The starting design was a 66-residue helical minibinder directed at 2-amino-4-hydroxy-6-hydroxymethyldihydropteridine diphosphokinase, a folate biosynthesis enzyme, from Eubacteriales.

Target sequence: MKAEEAYIALGSNIGNRFENIQNAIKAISMIENTTVIKLSKIYETDPVGYVEQDKFLNMVVKIKTGLDPWALLERLQNIEIMLKRERTIRWGPRTIDLDILTYDDLVLNHPKLTIPHPEMLKRAFVLIPLRDIDPNIKFNGIGIDDYIKNCSDRHTVVLYKAFI

Starting binder sequence: NKEEEKKKFVEFLIKILKLIKEGRFDEALEEIPKYLKELARSKDGGEKFLIVHGIKSVVEELKKKQ

Co-folded model of the target and the binder:
């Protein structure tokens, strides 16, 4: 069975954010037919427009998976639900956000799943960790450094933790 | 318990460091995934999982240059 490569964005701004990131990566690594290949550094970012919101921790991981994009989405959504239940918060924001950024060279335009992720090229908190893993990646023939340069949130992204 | 897991982590690091020093990168890359699976299932293994994954990346880079 042919394995496909995907980039997954992780974000957490509630509770123990670092622990939430750790638990999410472990859960992703346990998805069937799926291997975590590379980890970005972890970055901290200021929330935009809402001063009382806690800062996010953001990270990108590279996976190799035998799952199709819809099966992968379902597994990631199940992880988000599972981690929300562990914190016993019924009516709050998610403990962890997991987004599919890319899935090999697939272009998918569906209301429930758009690949590449429609907002990723405007978000330095996604692109900066993605650059850690794939500094030469291009979108529409344009390199990732050029996209980062034009992100309005570029200067709010601060290194939090590195694991190489 | 936590102390046994810490001992196991330290012993693993020493083992991998020895393999790296001896240029035995394929052996290290065989052992690292086994330990990553253990850490993924451990309640307290999350930070160790990230560290060991980082070591895997370093070993892969060293092998590529040799």

The binder's third helix lay against a target helix and the neighbouring strand. Its Glu47, Phe49 and Leu50 covered the target's Phe18, Ile25 and Ser29, while its His53 rested on Val36, Ile37 and Leu39 of the strand and hydrogen-bonded to the Val36 backbone. Binder Leu50 and Ile51 reached target Phe163, and binder Val58 met Ile164. From the second helix, Ala40 touched the target's Met30, and in the following loop Ser42 made a backbone hydrogen bond with the target's Lys26.

All structures and outcomes described here were computed, and none was measured in an experiment. Each mutant was built on the best design so far, the current lead, and compared with it.

## Mutant 1: Glu47 and Ile51

With glutamine in place of Glu47 and methionine in place of Ile51, the binder was predicted to bind far worse. The original residues had lain against the target's Phe18 and Phe163, respectively. The mutant could not be placed reliably on the target, and the effects of losing a charge and losing a branched side chain could not be separated.

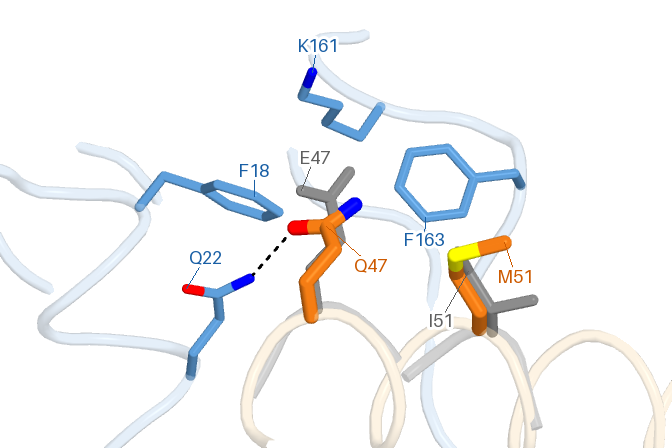
Glutamine in place of Glu47 and methionine in place of Ile51 near target Phe18, Gln22 and Phe163, with old side chains gray, new ones orange and target residues blue. In every panel, a dashed line is a polar contact in that particular model; a bond that most other predictions lack is treated as absent in the text.

## Mutant 2: Lys43 and His53

The mutant with glutamine in place of Lys43 and methionine in place of His53 was expected to bind about as tightly as the current lead. Either residue at 43 only grazed the target's Lys26. Met53 gave up the hydrogen bond to target Val36 but still covered Val36, Ile37 and Leu39, suggesting that covering the strand supplied much of this position's value. The starting design remained the lead.

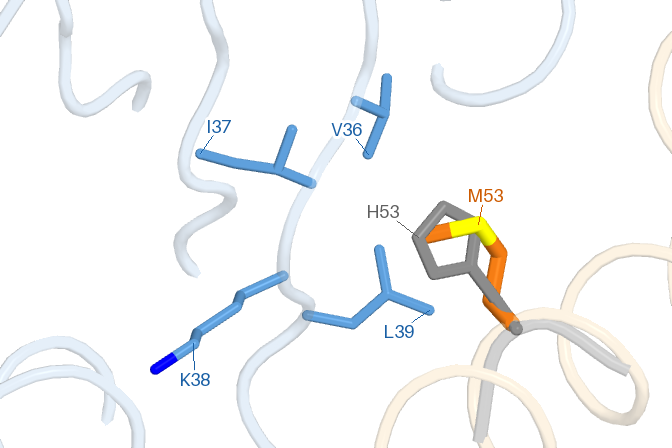
Methionine in place of His53, beside target Val36, Ile37, Lys38 and Leu39.

## Mutant 3: Glu47

Isoleucine in place of Glu47 rendered the binder less potent at binding in the model. A hydrophobic residue might seem a natural partner for the target's Phe18, yet no dependable bound structure emerged. The site may have preferred a flexible side chain with a polar tip.

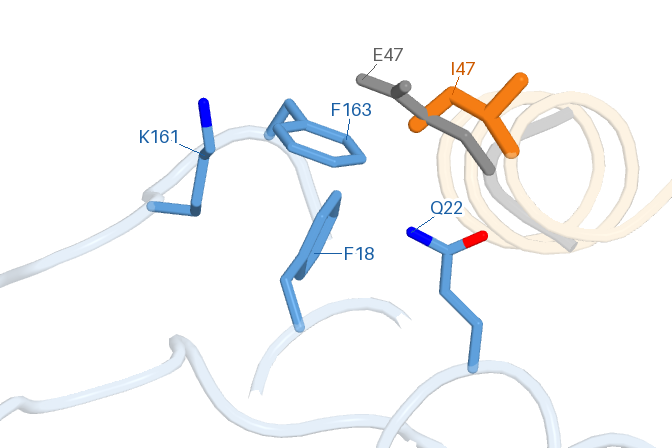
Isoleucine in place of Glu47, with target Phe18, Gln22, Lys161 and Phe163.

## Mutant 4: Ala40 and Arg41

With serine in place of Ala40 and isoleucine in place of Arg41, predicted binding was worse. Ala40 had sat against the target's Met30, which Arg41 only brushed. Both substitutions tend to favor a helix less than the residues they replaced, but the mutant's placement was uncertain and neither could be singled out.

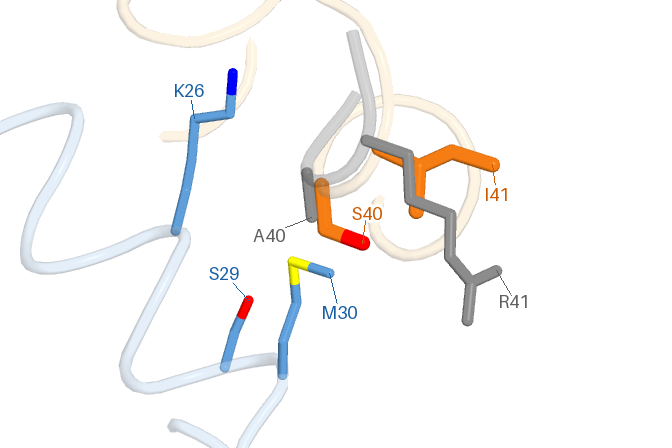
Serine in place of Ala40 and isoleucine in place of Arg41, near target Lys26, Ser29 and Met30.

## Mutant 5: Phe49 and Leu50

The mutant carrying serine in place of Phe49 and phenylalanine in place of Leu50 was computed to bind much less tightly than the current lead. Both original residues had pressed on the target's Ile25 at the centre of the interface, and the mutant had no convincing binding mode. Stripping a ring from one position could have left a gap, and adding one next door could have caused crowding.

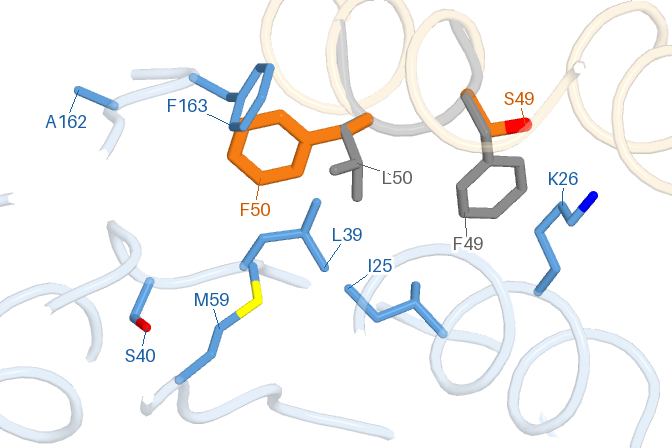
Serine in place of Phe49 and phenylalanine in place of Leu50, laid onto the earlier pose near target Ile25, Leu39 and Phe163.

## Mutant 6: Leu50

Isoleucine in place of Leu50 made the binder more potent at binding, according to the prediction. Ile50 kept the contacts with the target's Phe18, Ile25 and Phe163 and added Leu39. Elsewhere, binder Lys43 and Glu47 gained backbone hydrogen bonds with target Lys26 and Gln22, respectively, and His53 reached target Lys38.

Leucine and isoleucine are the same size, so moving the branch nearer the backbone probably improved the fit and let the neighbours settle. This mutant became the current lead.

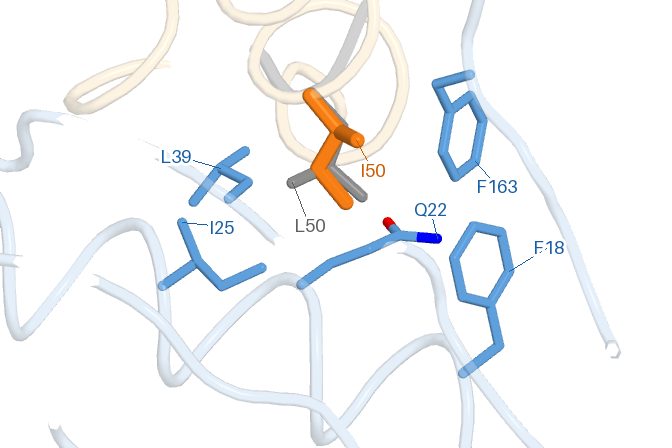
Isoleucine in place of Leu50, among target Phe18, Gln22, Ile25, Leu39 and Phe163.

## Mutant 7: Glu47

With leucine in place of Glu47, the binder was expected to bind worse. Leu47 retained the target's Phe18 and the backbone bond with Gln22, but let go of Phe163. Although Ile50 picked up target Gln22, His53 lost its hydrogen bond to Val36 and its contacts with Ile37 and Lys38. The substitution seemed to loosen the helix's hold on the strand some distance away.

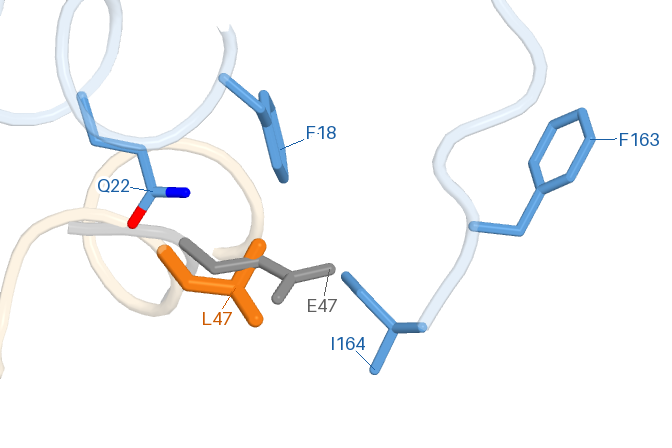
Leucine in place of Glu47, with target Phe18, Gln22, Phe163 and Ile164.

## Mutant 8: Arg41

The mutant with lysine in place of Arg41 was predicted to bind about as tightly as the current lead. Both side chains were long and positively charged, and both merely skimmed the target's Met30. His53 lost its contact with target Lys38 at no evident cost. The lead kept its arginine.

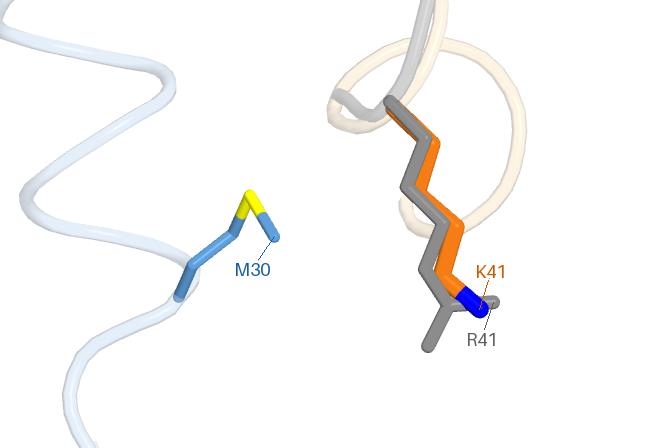
Lysine in place of Arg41, next to target Met30.

## Mutant 9: Leu39

Isoleucine in place of the binder's Leu39 left it far less potent at binding in the model. The leucine had hardly reached the target's Lys26, so its contacts did not explain why the mutant failed to settle into a reliable complex. Branching next to the backbone may have disturbed the binder's own second helix or its packing.

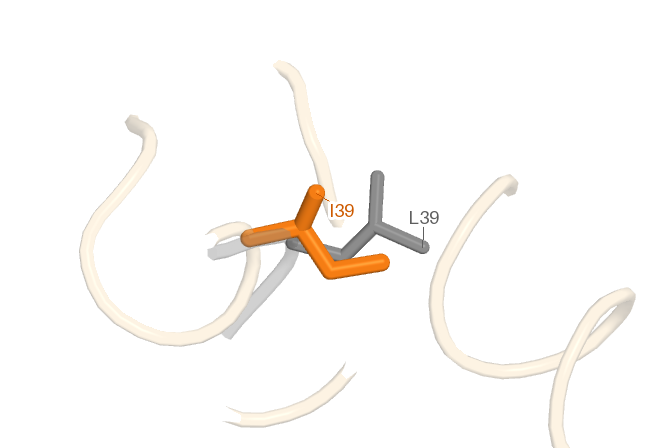
Isoleucine in place of binder Leu39, with no target residue close enough to be drawn.

## Mutant 10: Glu47

With lysine in place of Glu47, the binder was predicted to bind better. Lys47 preserved the contact with target Phe18 and the backbone bond with Gln22. It exchanged Phe163 for Ile164, the last residue of the target chain shown, both resting against it and hydrogen-bonding to its backbone. Lysine's long hydrocarbon stem and terminal hydrogen-bond donor plausibly suited this mixed surface. The mutant, now carrying Lys47 and Ile50, became the current lead.

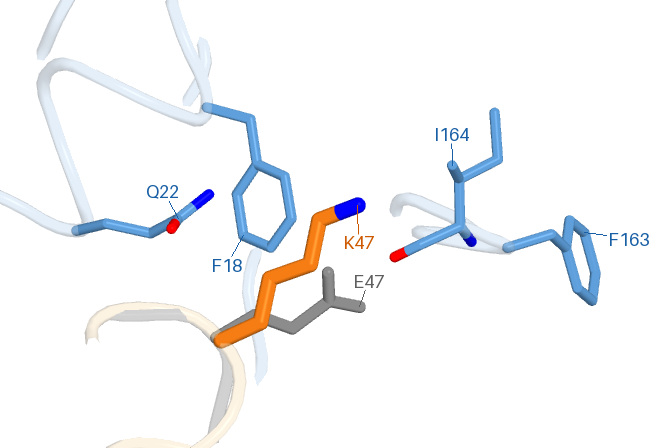
Lysine in place of Glu47, with target Phe18, Gln22, Phe163 and Ile164.

## Mutant 11: Ala40 and Lys47

The mutant with leucine in place of Ala40 and leucine in place of Lys47 was expected to bind far less tightly than the current lead. Its position on the target was unresolved. Leucine at 47 had already fared poorly alone and could not supply lysine's side-chain hydrogen bond. Extra bulk beside the target's Met30 may have added to the loss.

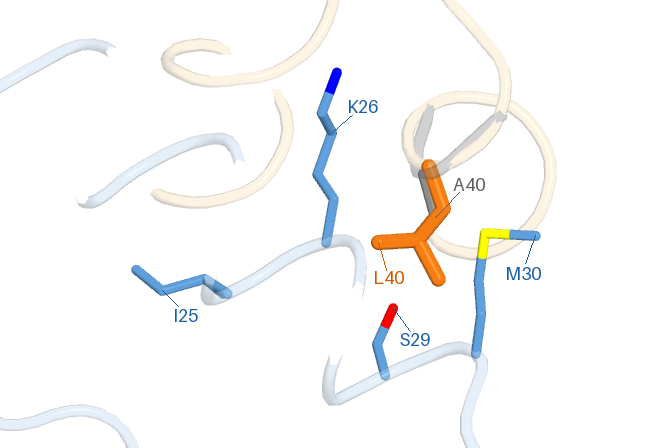
Leucine in place of Ala40, laid onto the earlier pose near target Ile25, Lys26, Ser29 and Met30.

## Mutant 12: Lys47

Histidine in place of Lys47 sharply reduced the binder's predicted potency. No trustworthy complex was obtained. Histidine can donate a hydrogen bond, but its short, rigid side chain was probably unable to run past the target's Phe18 to Ile164 as lysine had.

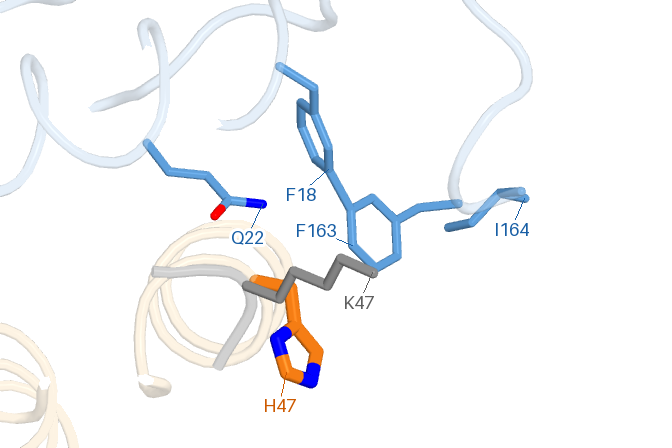
Histidine in place of Lys47, with target Phe18, Gln22, Phe163 and Ile164.

## Mutant 13: Ala40

With lysine in place of Ala40, computed binding was far worse. Lys40 left the target's Met30 for Ser29, touching it and hydrogen-bonding to its backbone, while Phe49 gained target Val36 and Ile50 gained Gln22. However, Lys43 lost its backbone bond with target Lys26, and His53 lost both its bond to Val36 and its contact with Ile37. The longer side chain apparently nudged the binder out of its seat, so a new hydrogen bond came at the expense of established ones.

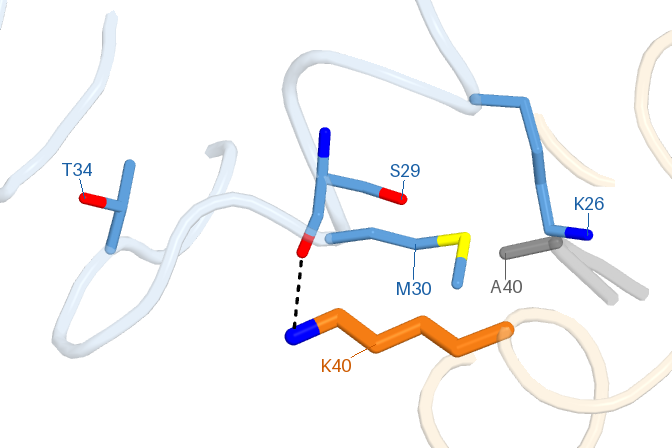
Lysine in place of Ala40, near target Lys26, Ser29, Met30 and Thr34.

## Mutant 14: Ile50

The mutant with serine in place of Ile50 was predicted to bind much less tightly than the current lead. Isoleucine had filled the space between the target's Phe18, Ile25 and Leu39. A small polar residue would likely leave that hydrophobic patch unfilled, consistent with the lack of a well-defined complex.

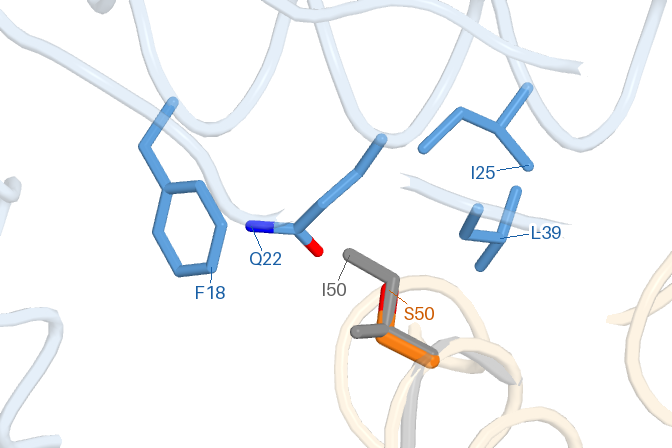
Serine in place of Ile50, laid onto the earlier pose among target Phe18, Gln22, Ile25 and Leu39.

## Mutant 15: Leu39 and His53

Valine in place of the binder's Leu39, with phenylalanine in place of His53, rendered it far less potent at binding in the model. The mutant found no reliable position. Phenylalanine could not reproduce histidine's bond to target Val36, but methionine had been tolerated without it. Valine branches like the isoleucine tried earlier at 39, so either substitution could have been responsible.

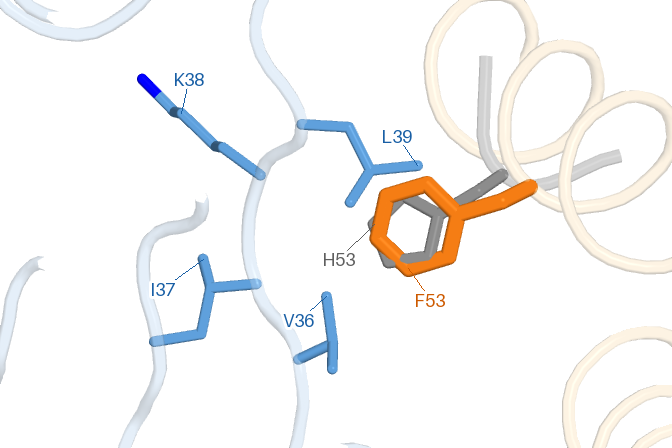
Phenylalanine in place of His53, beside target Val36, Ile37, Lys38 and Leu39.

## Mutant 16: Lys43 and Lys47

With arginine in place of Lys43 and tyrosine in place of Lys47, the binder was expected to bind far worse. The bound arrangement was too uncertain to interpret. Arginine kept the charge at 43, where the bond with target Lys26 had involved backbone. The ring at 47 was the likelier cause, given the histidine result, though tyrosine was not tried alone.

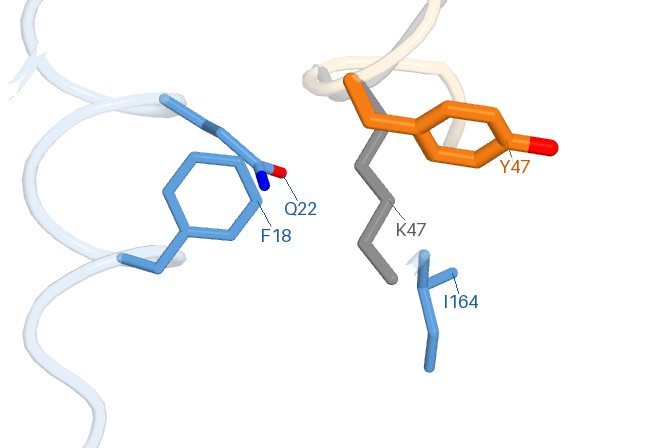
Tyrosine in place of Lys47, with target Phe18, Gln22 and Ile164.

## Mutant 17: Ile50 and His53

The mutant with tryptophan in place of both Ile50 and His53 was computed to bind far less tightly than the current lead. The whole binder shifted. Trp50 kept the target's Ile25 but traded Phe18 and Leu39 for Gln22 and Ile164, while Trp53 lost Ile37 and the bond to Val36.

Binder Pro33 now met target Thr35, and binder Lys37 bonded to the backbone of target Ser29 and Ile31, but the backbone bonds made by binder Ser42, Lys43 and Lys47 disappeared. Together, the large rings were probably too bulky for the original fit.

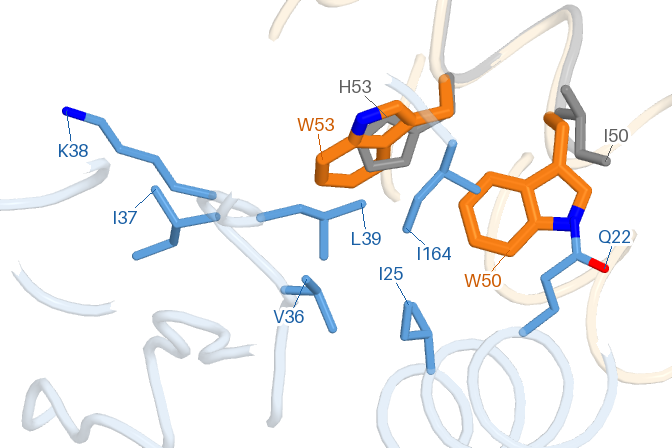
Tryptophan in place of Ile50 and His53, with the old binder laid onto the new pose near target Gln22, Ile25, Val36, Leu39 and Ile164.

## Mutant 18: Phe49 and Ser57

Tyrosine in place of Phe49, with glutamate in place of Ser57, increased the binder's predicted potency. Tyr49 kept a ring on the target's Ile25 and Ser29. Ser57 had made no lasting contact, whereas Glu57 lay against target Lys38 and hydrogen-bonded to the backbone of target Leu39, perhaps also benefiting from the lysine's opposite charge. This extended hold on the strand was a plausible source of the gain, although neither substitution was tried alone. Both were carried forward.

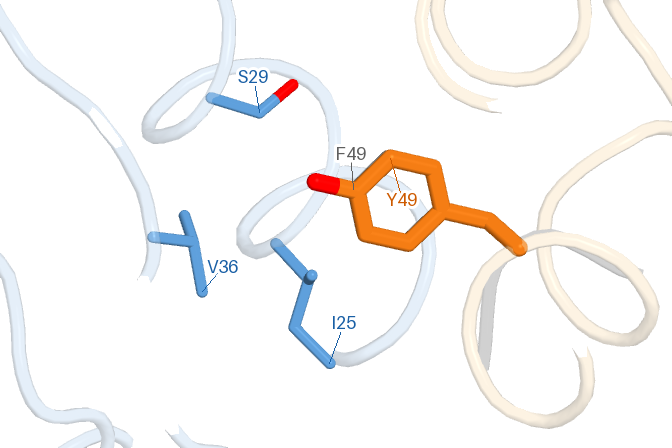
Tyrosine in place of Phe49, near target Ile25, Ser29 and Val36.

## The final design

Mutant 18 was the best design overall, combining Lys47, Tyr49, Ile50 and Glu57. It was predicted to bind far better than the starting design, with a confidently modelled interface.

Final binder sequence: NKEEEKKKFVEFLIKILKLIKEGRFDEALEEIPKYLKELARSKDGGKKYIIVHGIKEVVEELKKKQ

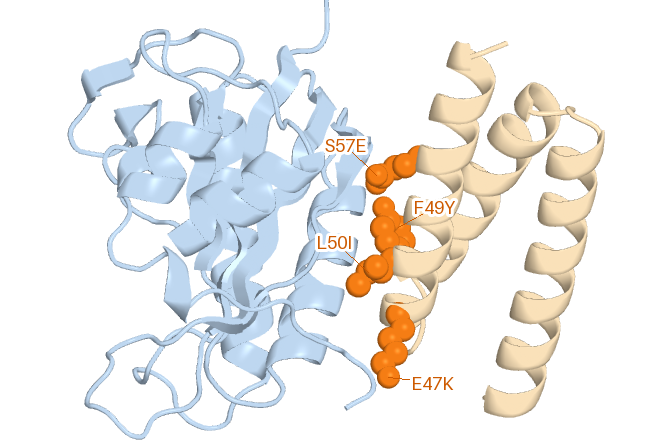
The final complex, with the target pale blue, the binder pale orange and the side chains that differ from the start as orange spheres.

## What this target wants from a binder

The predictions favored a closely fitting centre: isoleucine at binder position 50 among the target's Phe18, Ile25 and Leu39, with an aromatic ring at 49 over Ile25 and Ser29. Along the target strand they favored histidine at 53, with methionine apparently tolerated, and glutamate at 57 when paired with Tyr49.

At 47, long, flexible lysine beside target Phe18 did best, although its contact with Ile164 did not persist in the final model. Small Ala40 against target Met30 and the backbone bonds from binder Ser42 and Lys43 to target Lys26 completed the favored arrangement.

The predictions argued against branched hydrophobic residues or rings at 47, serine or large rings at 50, long side chains at 40, and isoleucine or valine at the binder's position 39, though several of these were seen only in double mutants. Overall, they favored substitutions that added contacts while preserving the binder's hold on both the target helix and the strand.